# Substitutions in a minibinder against 7-carboxy-7-deazaguanine synthase

The surface this binder covers on 7-carboxy-7-deazaguanine synthase includes the N-terminal strand, a neighbouring strand, and nearby helices and loops. It offers methionine, leucine and tryptophan side chains for packing, along with several charged groups. The 92-residue minibinder meets it with helices 1 and 4.

Target sequence: MMRKINEIFYSLQGEGYHTGTPAVFIRFSGCNLKCSFCDTQHEAGTLMTDDEIIAEVSKYPAVTVILTGGEPSLWIDDALIDRLHEAGKYVCIETNGTRPLPESIDWVTCSPKQGVKLGITRMDEVKVVYEGQDISIYELLPAEHFFLQPCSCNNTALTVDCVMRHPKWRLSLQTHKLIDIR

Starting binder: NEEILAELRKLAERVWDALFDIMRERIDANYDRLERLLQELARKYGSEGVDDFIEEIRRVKANGEEISDKVRMKHLRLMSSTYERVKRELAQ

The two are predicted to dock like this:
């Protein structure tokens, strides 16, 4: 099976629950949504076979793999997750939640977008980029952890204030940008 | 052999890009581009499954439907099977 890959790289997770965890990031090319706040170019990429993906991931010592992108749910299936598990990996996904996911994914981070219908019912954490919207609409989602993240350092103070008023939520910073790593 | 597989990968990437363009914006130009690229794939590397997929895309367009997960998975399988078939034929 072939997937379109923007990049595969080794770094620290800088966001959400797993902040500070070494991980191999698999960035899939393309997204089904148009998001104005996304500053990562993910539309470029190359087709890689599952064998090639596993070989690249296996170069690095971490057990954690983070499926990101674009929108990884456009590309992934049970076969890819099975291959990652056979390679001994703990598989996390960062998704907009609009499409179904393989059930065997170990950790699901959902970043719901305002006005967009979710296609998943399982998520371990919700991570919302704060733009001043009403975050209480997301509190009924079936997640154990809720994170609110500033929009590219433009509104950190407002985001902190919002978190302090809504203690179900925790602050997520993009710590990889603070320490200048990928 | 490596040049032929590299050319197939590049064409397949353009086919994928055209499908994603339809997912973002359902306009005639995006459907026409996908169909032309699929026809090029069929001419260069064989038509197995390509004609059936073209017909399904035409049906999806005619019904005004979004590209479903089933259609996307058919596309995944078609591109992957085409690559593996050509790779196998070149090894003979």
């Amino acid at each position: 099976m072939m997937r379109k890959i923007n990049e595969i790289f080794y770094s620290l997770q800088g966001e959400g629950y797993h902040t500070g965890t070494p991980a191999v990031f698999i960035r899939f090319s393309g997204c089904n949504l148009k998001c104005s706040f996304c500053d990562t170019q993910h539309e470029a990429g190359t087709l890689m076979t599952d064998d090639e993906i596993i070989a690249e991931v296996s170069k690095y010592p971490a057990v954690t793999v983070i499926l990101t992108g674009g929108e990884p749910s456009l590309w992934i299936d049970d076969a890819l997750i099975d291959r990652l598990h056979e390679a001994g990996k703990y598989v996390c996904i960062e998704t907009n939640g609009t499409r179904p996911l393989p059930e065997s994914i170990d950790w699901v981070t959902c970043s719901p977008k305002q006005g967009v219908k979710l296609g998943i019912t399982r998520m371990d954490e919700v991570k919302v980029v704060y733009e001043g919207q009403d975050i209480s609409i997301y509190e009924l989602l079936p997640a154990e952890h809720f994170f609110l993240q500033p929009c590219s350092c433009n509104n950190t103070a407002l985001t902190v204030d919002c978190v302090m008023r809504h203690p179900k939520w925790r602050l997520s910073l993009q710590t990889h940008k603070l320490i200048d790593i990928r | 052999n490596e040049e032929i597989l590299a050319e197939l990968r590049k064409l397949a990437e353009r086919v994928w890009d055209a499908l994603f363009d339809i997912m973002r914006e359902r306009i005639d130009a995006n459907y026409d581009r996908l169909e032309r690229l699929l026809q090029e794939l069929a001419r260069k590397y064989g038509s197995e499954g390509v004609d059936d997929f073209i017909e399904e895309i035409r049906r999806v367009k005619a019904n005004g439907e979004e590209i479903s997960d089933k259609v996307r998975m058919k596309h995944l399988r078609l591109m992957s099977s085409t690559y593996e078939r050509v790779k196998r034929e070149l090894a003979q």

All structures and outcomes here are computed predictions, not measurements. Each variant makes one substitution in the reference, meaning the best design so far, and is compared with it.

## Glutamate 25 to glycine

When introduced into this binder, glutamate 25 to glycine has essentially no effect on predicted binding. Neither residue makes a lasting contact with the target from this loop position, which probably explains the tolerance. The starting design remains the reference.

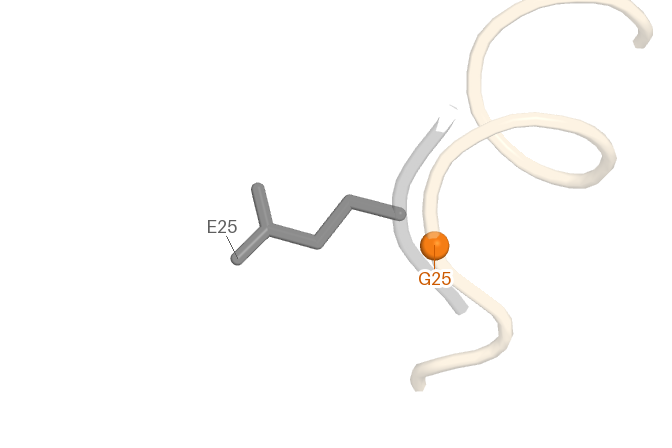
Glutamate 25 to glycine, with the old side chain gray and the new one orange; target residues, otherwise blue, are too distant to appear. In every panel, a dashed line is a polar contact in that particular model; the description keeps to bonds found in a majority of the models.

## Leucine 76 to tyrosine

Leucine 76 to tyrosine is expected to weaken the complex. Leu76, on binder helix 4, rests against the target's Met1 and Trp75, whereas the tyrosine variant cannot be placed reliably on the target. A rigid aromatic ring may fit this spot poorly, and leucine stays.

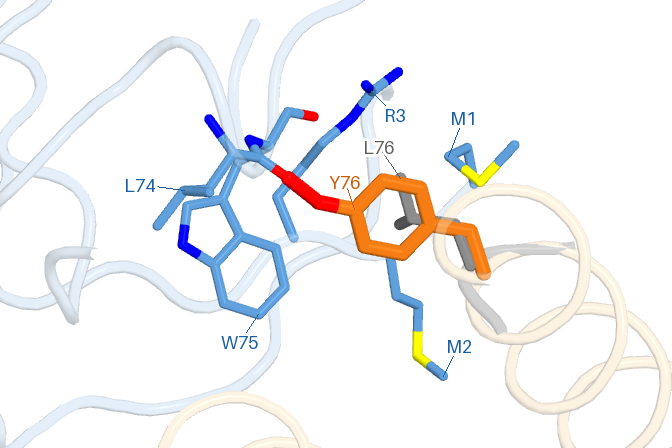
Leucine 76 to tyrosine, with target Met1, Arg3 and Trp75.

## Arginine 72 to valine

The arginine 72 to valine variant shows poorer predicted binding. From helix 4, Arg72 lies against target Leu74 and hydrogen bonds to its backbone. Valine keeps the packing and removes a positive charge near target Arg99, but cannot make that bond. Other contacts shift too, with binder Trp16 leaving target Leu47. The losses seem to outweigh any relief from repulsion, and arginine is retained.

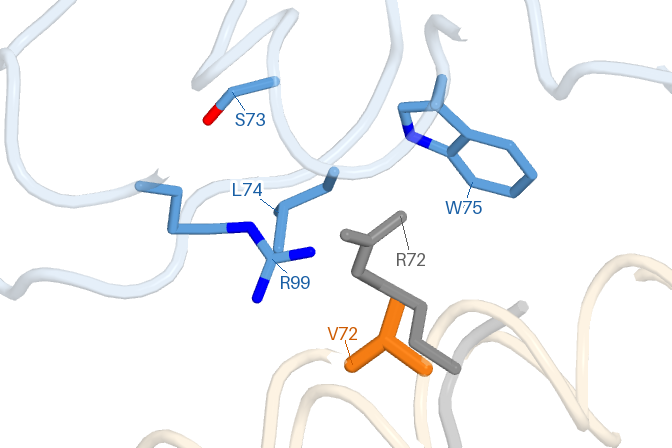
Arginine 72 to valine, with target Leu74, Trp75 and Arg99.

## Methionine 73 to glutamate

For predicted binding, methionine 73 to glutamate is strongly detrimental. Met73 on helix 4 only grazes target Asp77, yet the variant has no dependable bound arrangement and is dropped. Repulsion between the two carboxylates is plausible, though so marginal a contact cannot establish the cause.

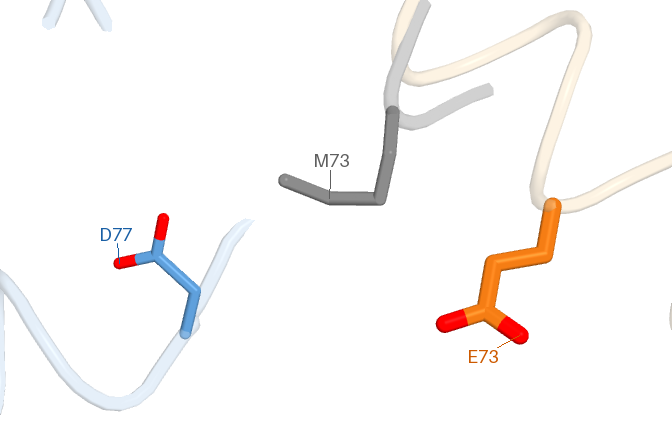
Methionine 73 to glutamate, overlaid on the reference pose beside target Asp77.

## Tyrosine 83 to threonine

In this binder, tyrosine 83 to threonine greatly impairs modelled binding. The ring of Tyr83, on helix 4, covers target Met2 and Thr49. Threonine is probably too short to span them, and the binder's placement becomes uncertain. The reference is unchanged.

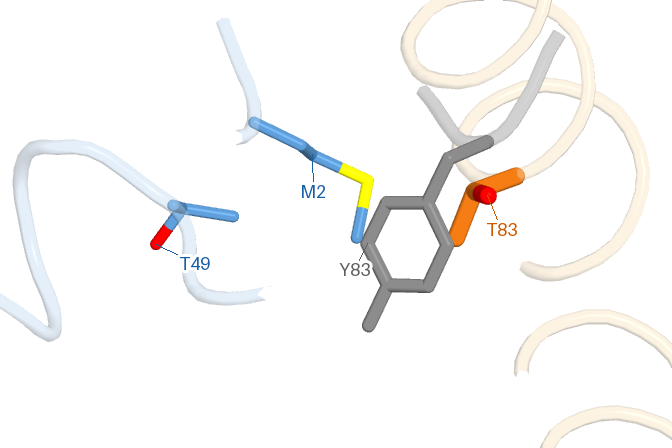
Tyrosine 83 to threonine, with target Met2 and Thr49.

## Alanine 12 to methionine

Alanine 12 to methionine is expected to strengthen the complex considerably. Ala12 on helix 1 hardly reaches target Leu47, while methionine settles against both Leu47 and Met2 of the target. The longer nonpolar side chain appears to fill space that alanine leaves empty. This variant becomes the reference.

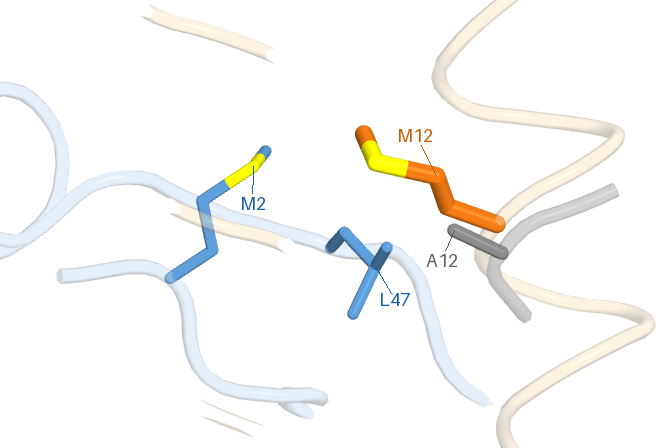
Alanine 12 to methionine, with target Met2 and Leu47.

## Tyrosine 83 to isoleucine

The tyrosine 83 to isoleucine variant shows much poorer computed binding. Isoleucine keeps the contact with target Met2 but loses Thr49. Together with the threonine result, this suggests that the position needs the reach of the ring, and that hydrophobicity alone is insufficient. Tyrosine stays.

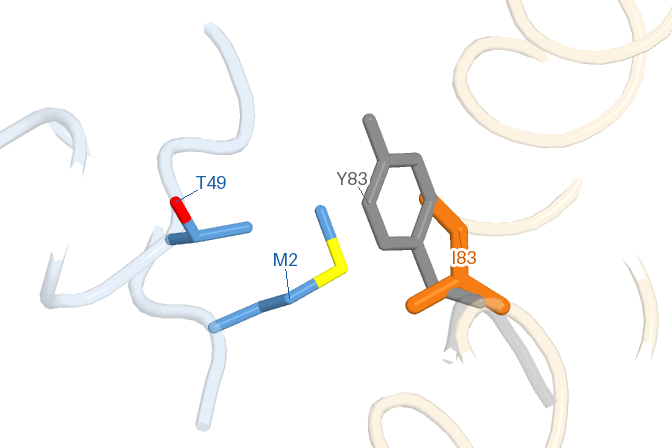
Tyrosine 83 to isoleucine, with target Met2 and Thr49.

## Methionine 12 to valine

For modelled binding, methionine 12 to valine is highly detrimental. Valine still touches target Leu47 but no longer reaches Met2. Binder Trp16 picks up a contact with that methionine, while binder Arg9, Glu13 and Phe20 lose their packing against target Met2, Thr46 and Gly30, respectively. Like alanine, valine seems too short, and Met12 is kept.

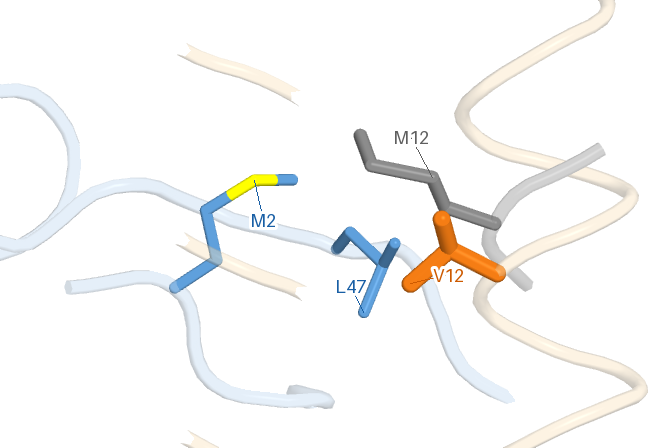
Methionine 12 to valine, with target Met2 and Leu47.

## Aspartate 69 to glutamine

Introduced into the reference, aspartate 69 to glutamine severely impairs predicted binding. Asp69 on helix 4 forms a salt bridge with target Arg99, whereas neutral glutamine merely brushes target Pro100. Binder Glu66 pairs with the arginine instead, apparently without making up the loss. Aspartate remains.

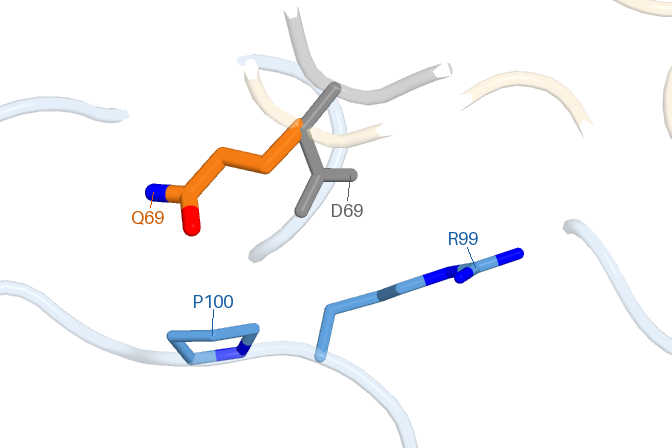
Aspartate 69 to glutamine, with target Arg99 and Pro100.

## Aspartate 17 to glutamate

Aspartate 17 to glutamate is expected to weaken the complex substantially. Both residues form a salt bridge from helix 1 to target Lys4, so the contacts do not explain the result. The extra methylene might make that pairing less comfortable. The substitution is discarded.

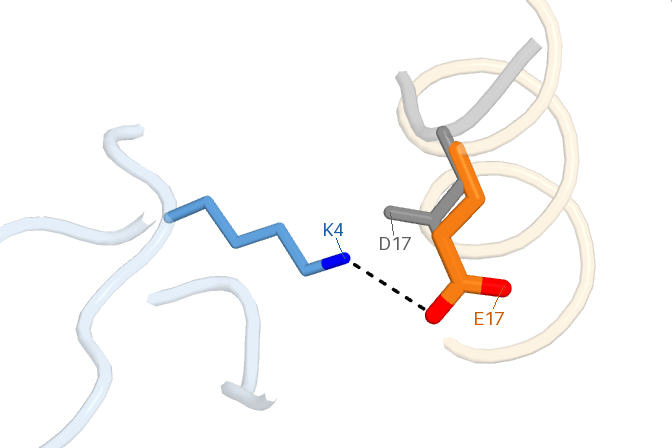
Aspartate 17 to glutamate, with target Lys4.

## Glutamate 13 to phenylalanine

The glutamate 13 to phenylalanine variant shows far poorer predicted binding. Glu13 on helix 1 lies along target Thr46 and Leu47 and hydrogen bonds to the Leu47 backbone. Phenylalanine extends the packing to target Lys4 and Gly45 but gives up the bond, and the salt bridge from binder Arg24 to target Glu43 also disappears. These polar contacts seem to matter more than the added packing. Glutamate stays.

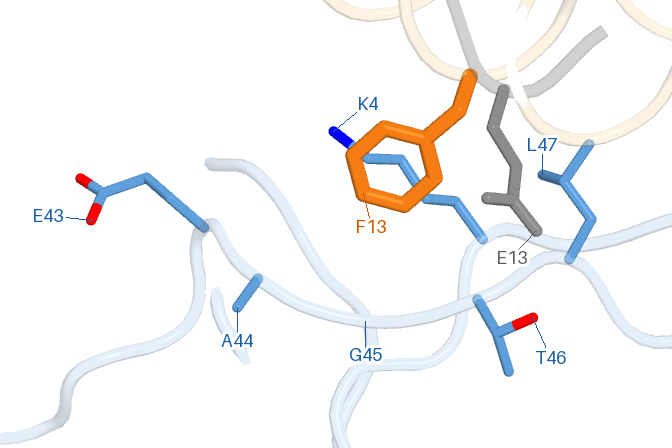
Glutamate 13 to phenylalanine, with target Lys4, Glu43, Gly45, Thr46 and Leu47.

## Serine 80 to leucine

For computed binding, serine 80 to leucine is very detrimental. In the reference, Ser80 on helix 4 sits against target Met1 and hydrogen bonds to its backbone. Leucine is bulkier and lacks the hydroxyl, either of which could explain why no convincing complex emerges. Serine is retained.

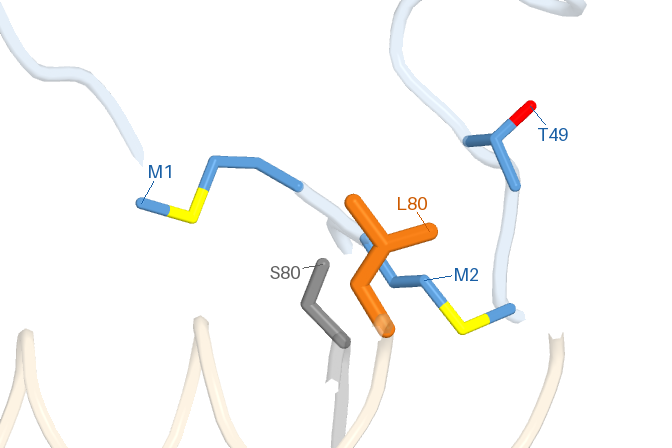
Serine 80 to leucine, with target Met1, Met2 and Thr49.

## Leucine 76 to methionine

When introduced into the reference, leucine 76 to methionine improves predicted binding. Methionine preserves the contacts with target Met1 and Trp75 and adds Arg3, while binder Trp16 gains target Met2. A flexible, unbranched chain may follow this surface better than leucine or tyrosine can. This variant is the new reference.

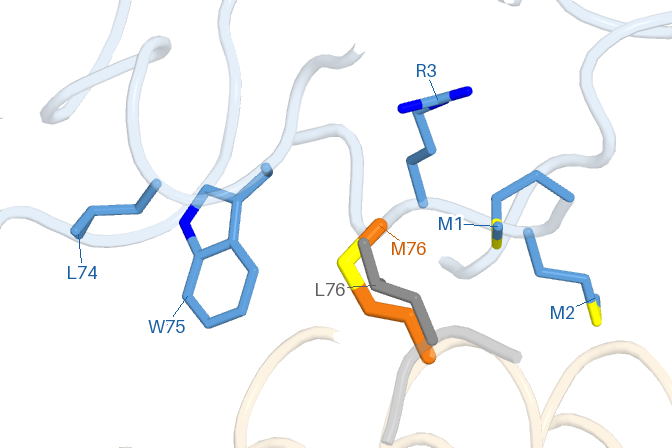
Leucine 76 to methionine, with target Met1, Arg3 and Trp75.

## Tryptophan 16 to lysine

Tryptophan 16 to lysine is expected to weaken the complex sharply. From helix 1, Trp16 contacts target Met2, Arg3, Lys4, Leu47 and Trp75. With lysine, the binding mode is unresolved, probably because the broad ring is gone and a positive charge arrives beside two basic target residues. Tryptophan stays.

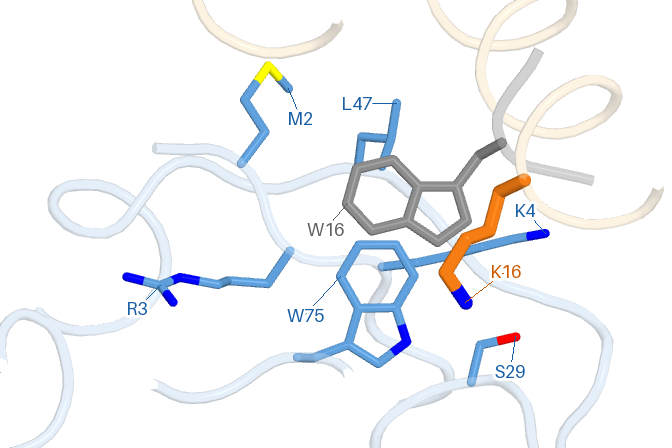
Tryptophan 16 to lysine, with target Met2, Arg3, Lys4, Leu47 and Trp75.

## Methionine 76 to tryptophan

For predicted binding, methionine 76 to tryptophan is strongly detrimental. Tryptophan keeps methionine's partners, reaches target Asp77 and hydrogen bonds to the target's Met2 backbone. Binder Glu13 and Phe20 gain contacts too, but binder Trp16 loses target Met2, Arg3 and Lys4. The bulky ring may win its contacts at the expense of Trp16, and methionine is kept.

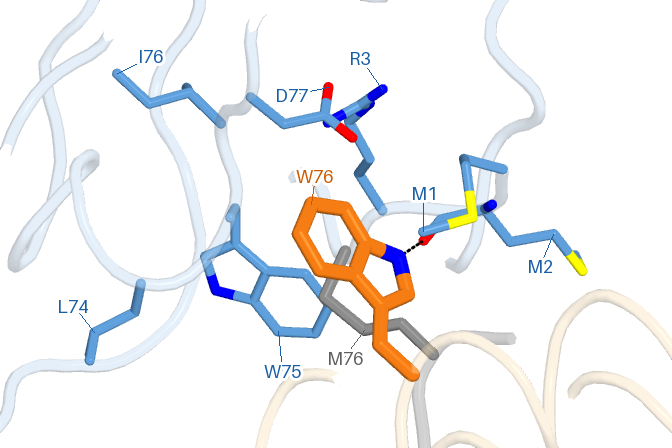
Methionine 76 to tryptophan, with target Met1, Met2, Arg3, Trp75 and Asp77.

## The resulting design and the target's preferences

The best design carries alanine 12 to methionine and leucine 76 to methionine, and is predicted to bind far better than the start.

Final binder: NEEILAELRKLMERVWDALFDIMRERIDANYDRLERLLQELARKYGSEGVDDFIEEIRRVKANGEEISDKVRMKHMRLMSSTYERVKRELAQ

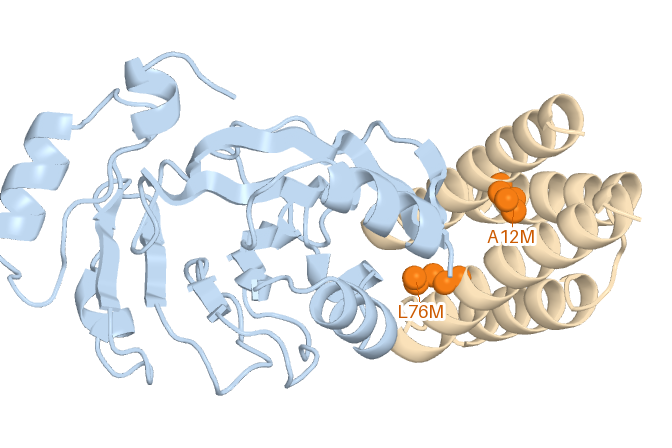
The final complex, with the target pale blue, the binder pale orange, and binder Met12 and Met76 as orange spheres.

The predictions favor long, flexible, nonpolar side chains at binder positions 12 and 76, the first spanning target Met2 and Leu47 and the second meeting target Met1, Arg3 and Trp75. They also favor keeping the broad rings of binder Trp16 and Tyr83. Among the binder's polar residues, Glu13, Arg72 and Ser80 supply hydrogen bonds to the target backbone, while Asp17 and Asp69 pair with target Lys4 and Arg99.

On the binder, the models argue against short side chains at 12 and 83, aromatic rings at 76, lysine at 16, glutamate at 17 or 73, and removing the charge at 69. They also disfavor trading a hydrogen bond to the target backbone for a nonpolar side chain, even one that touches more of the target.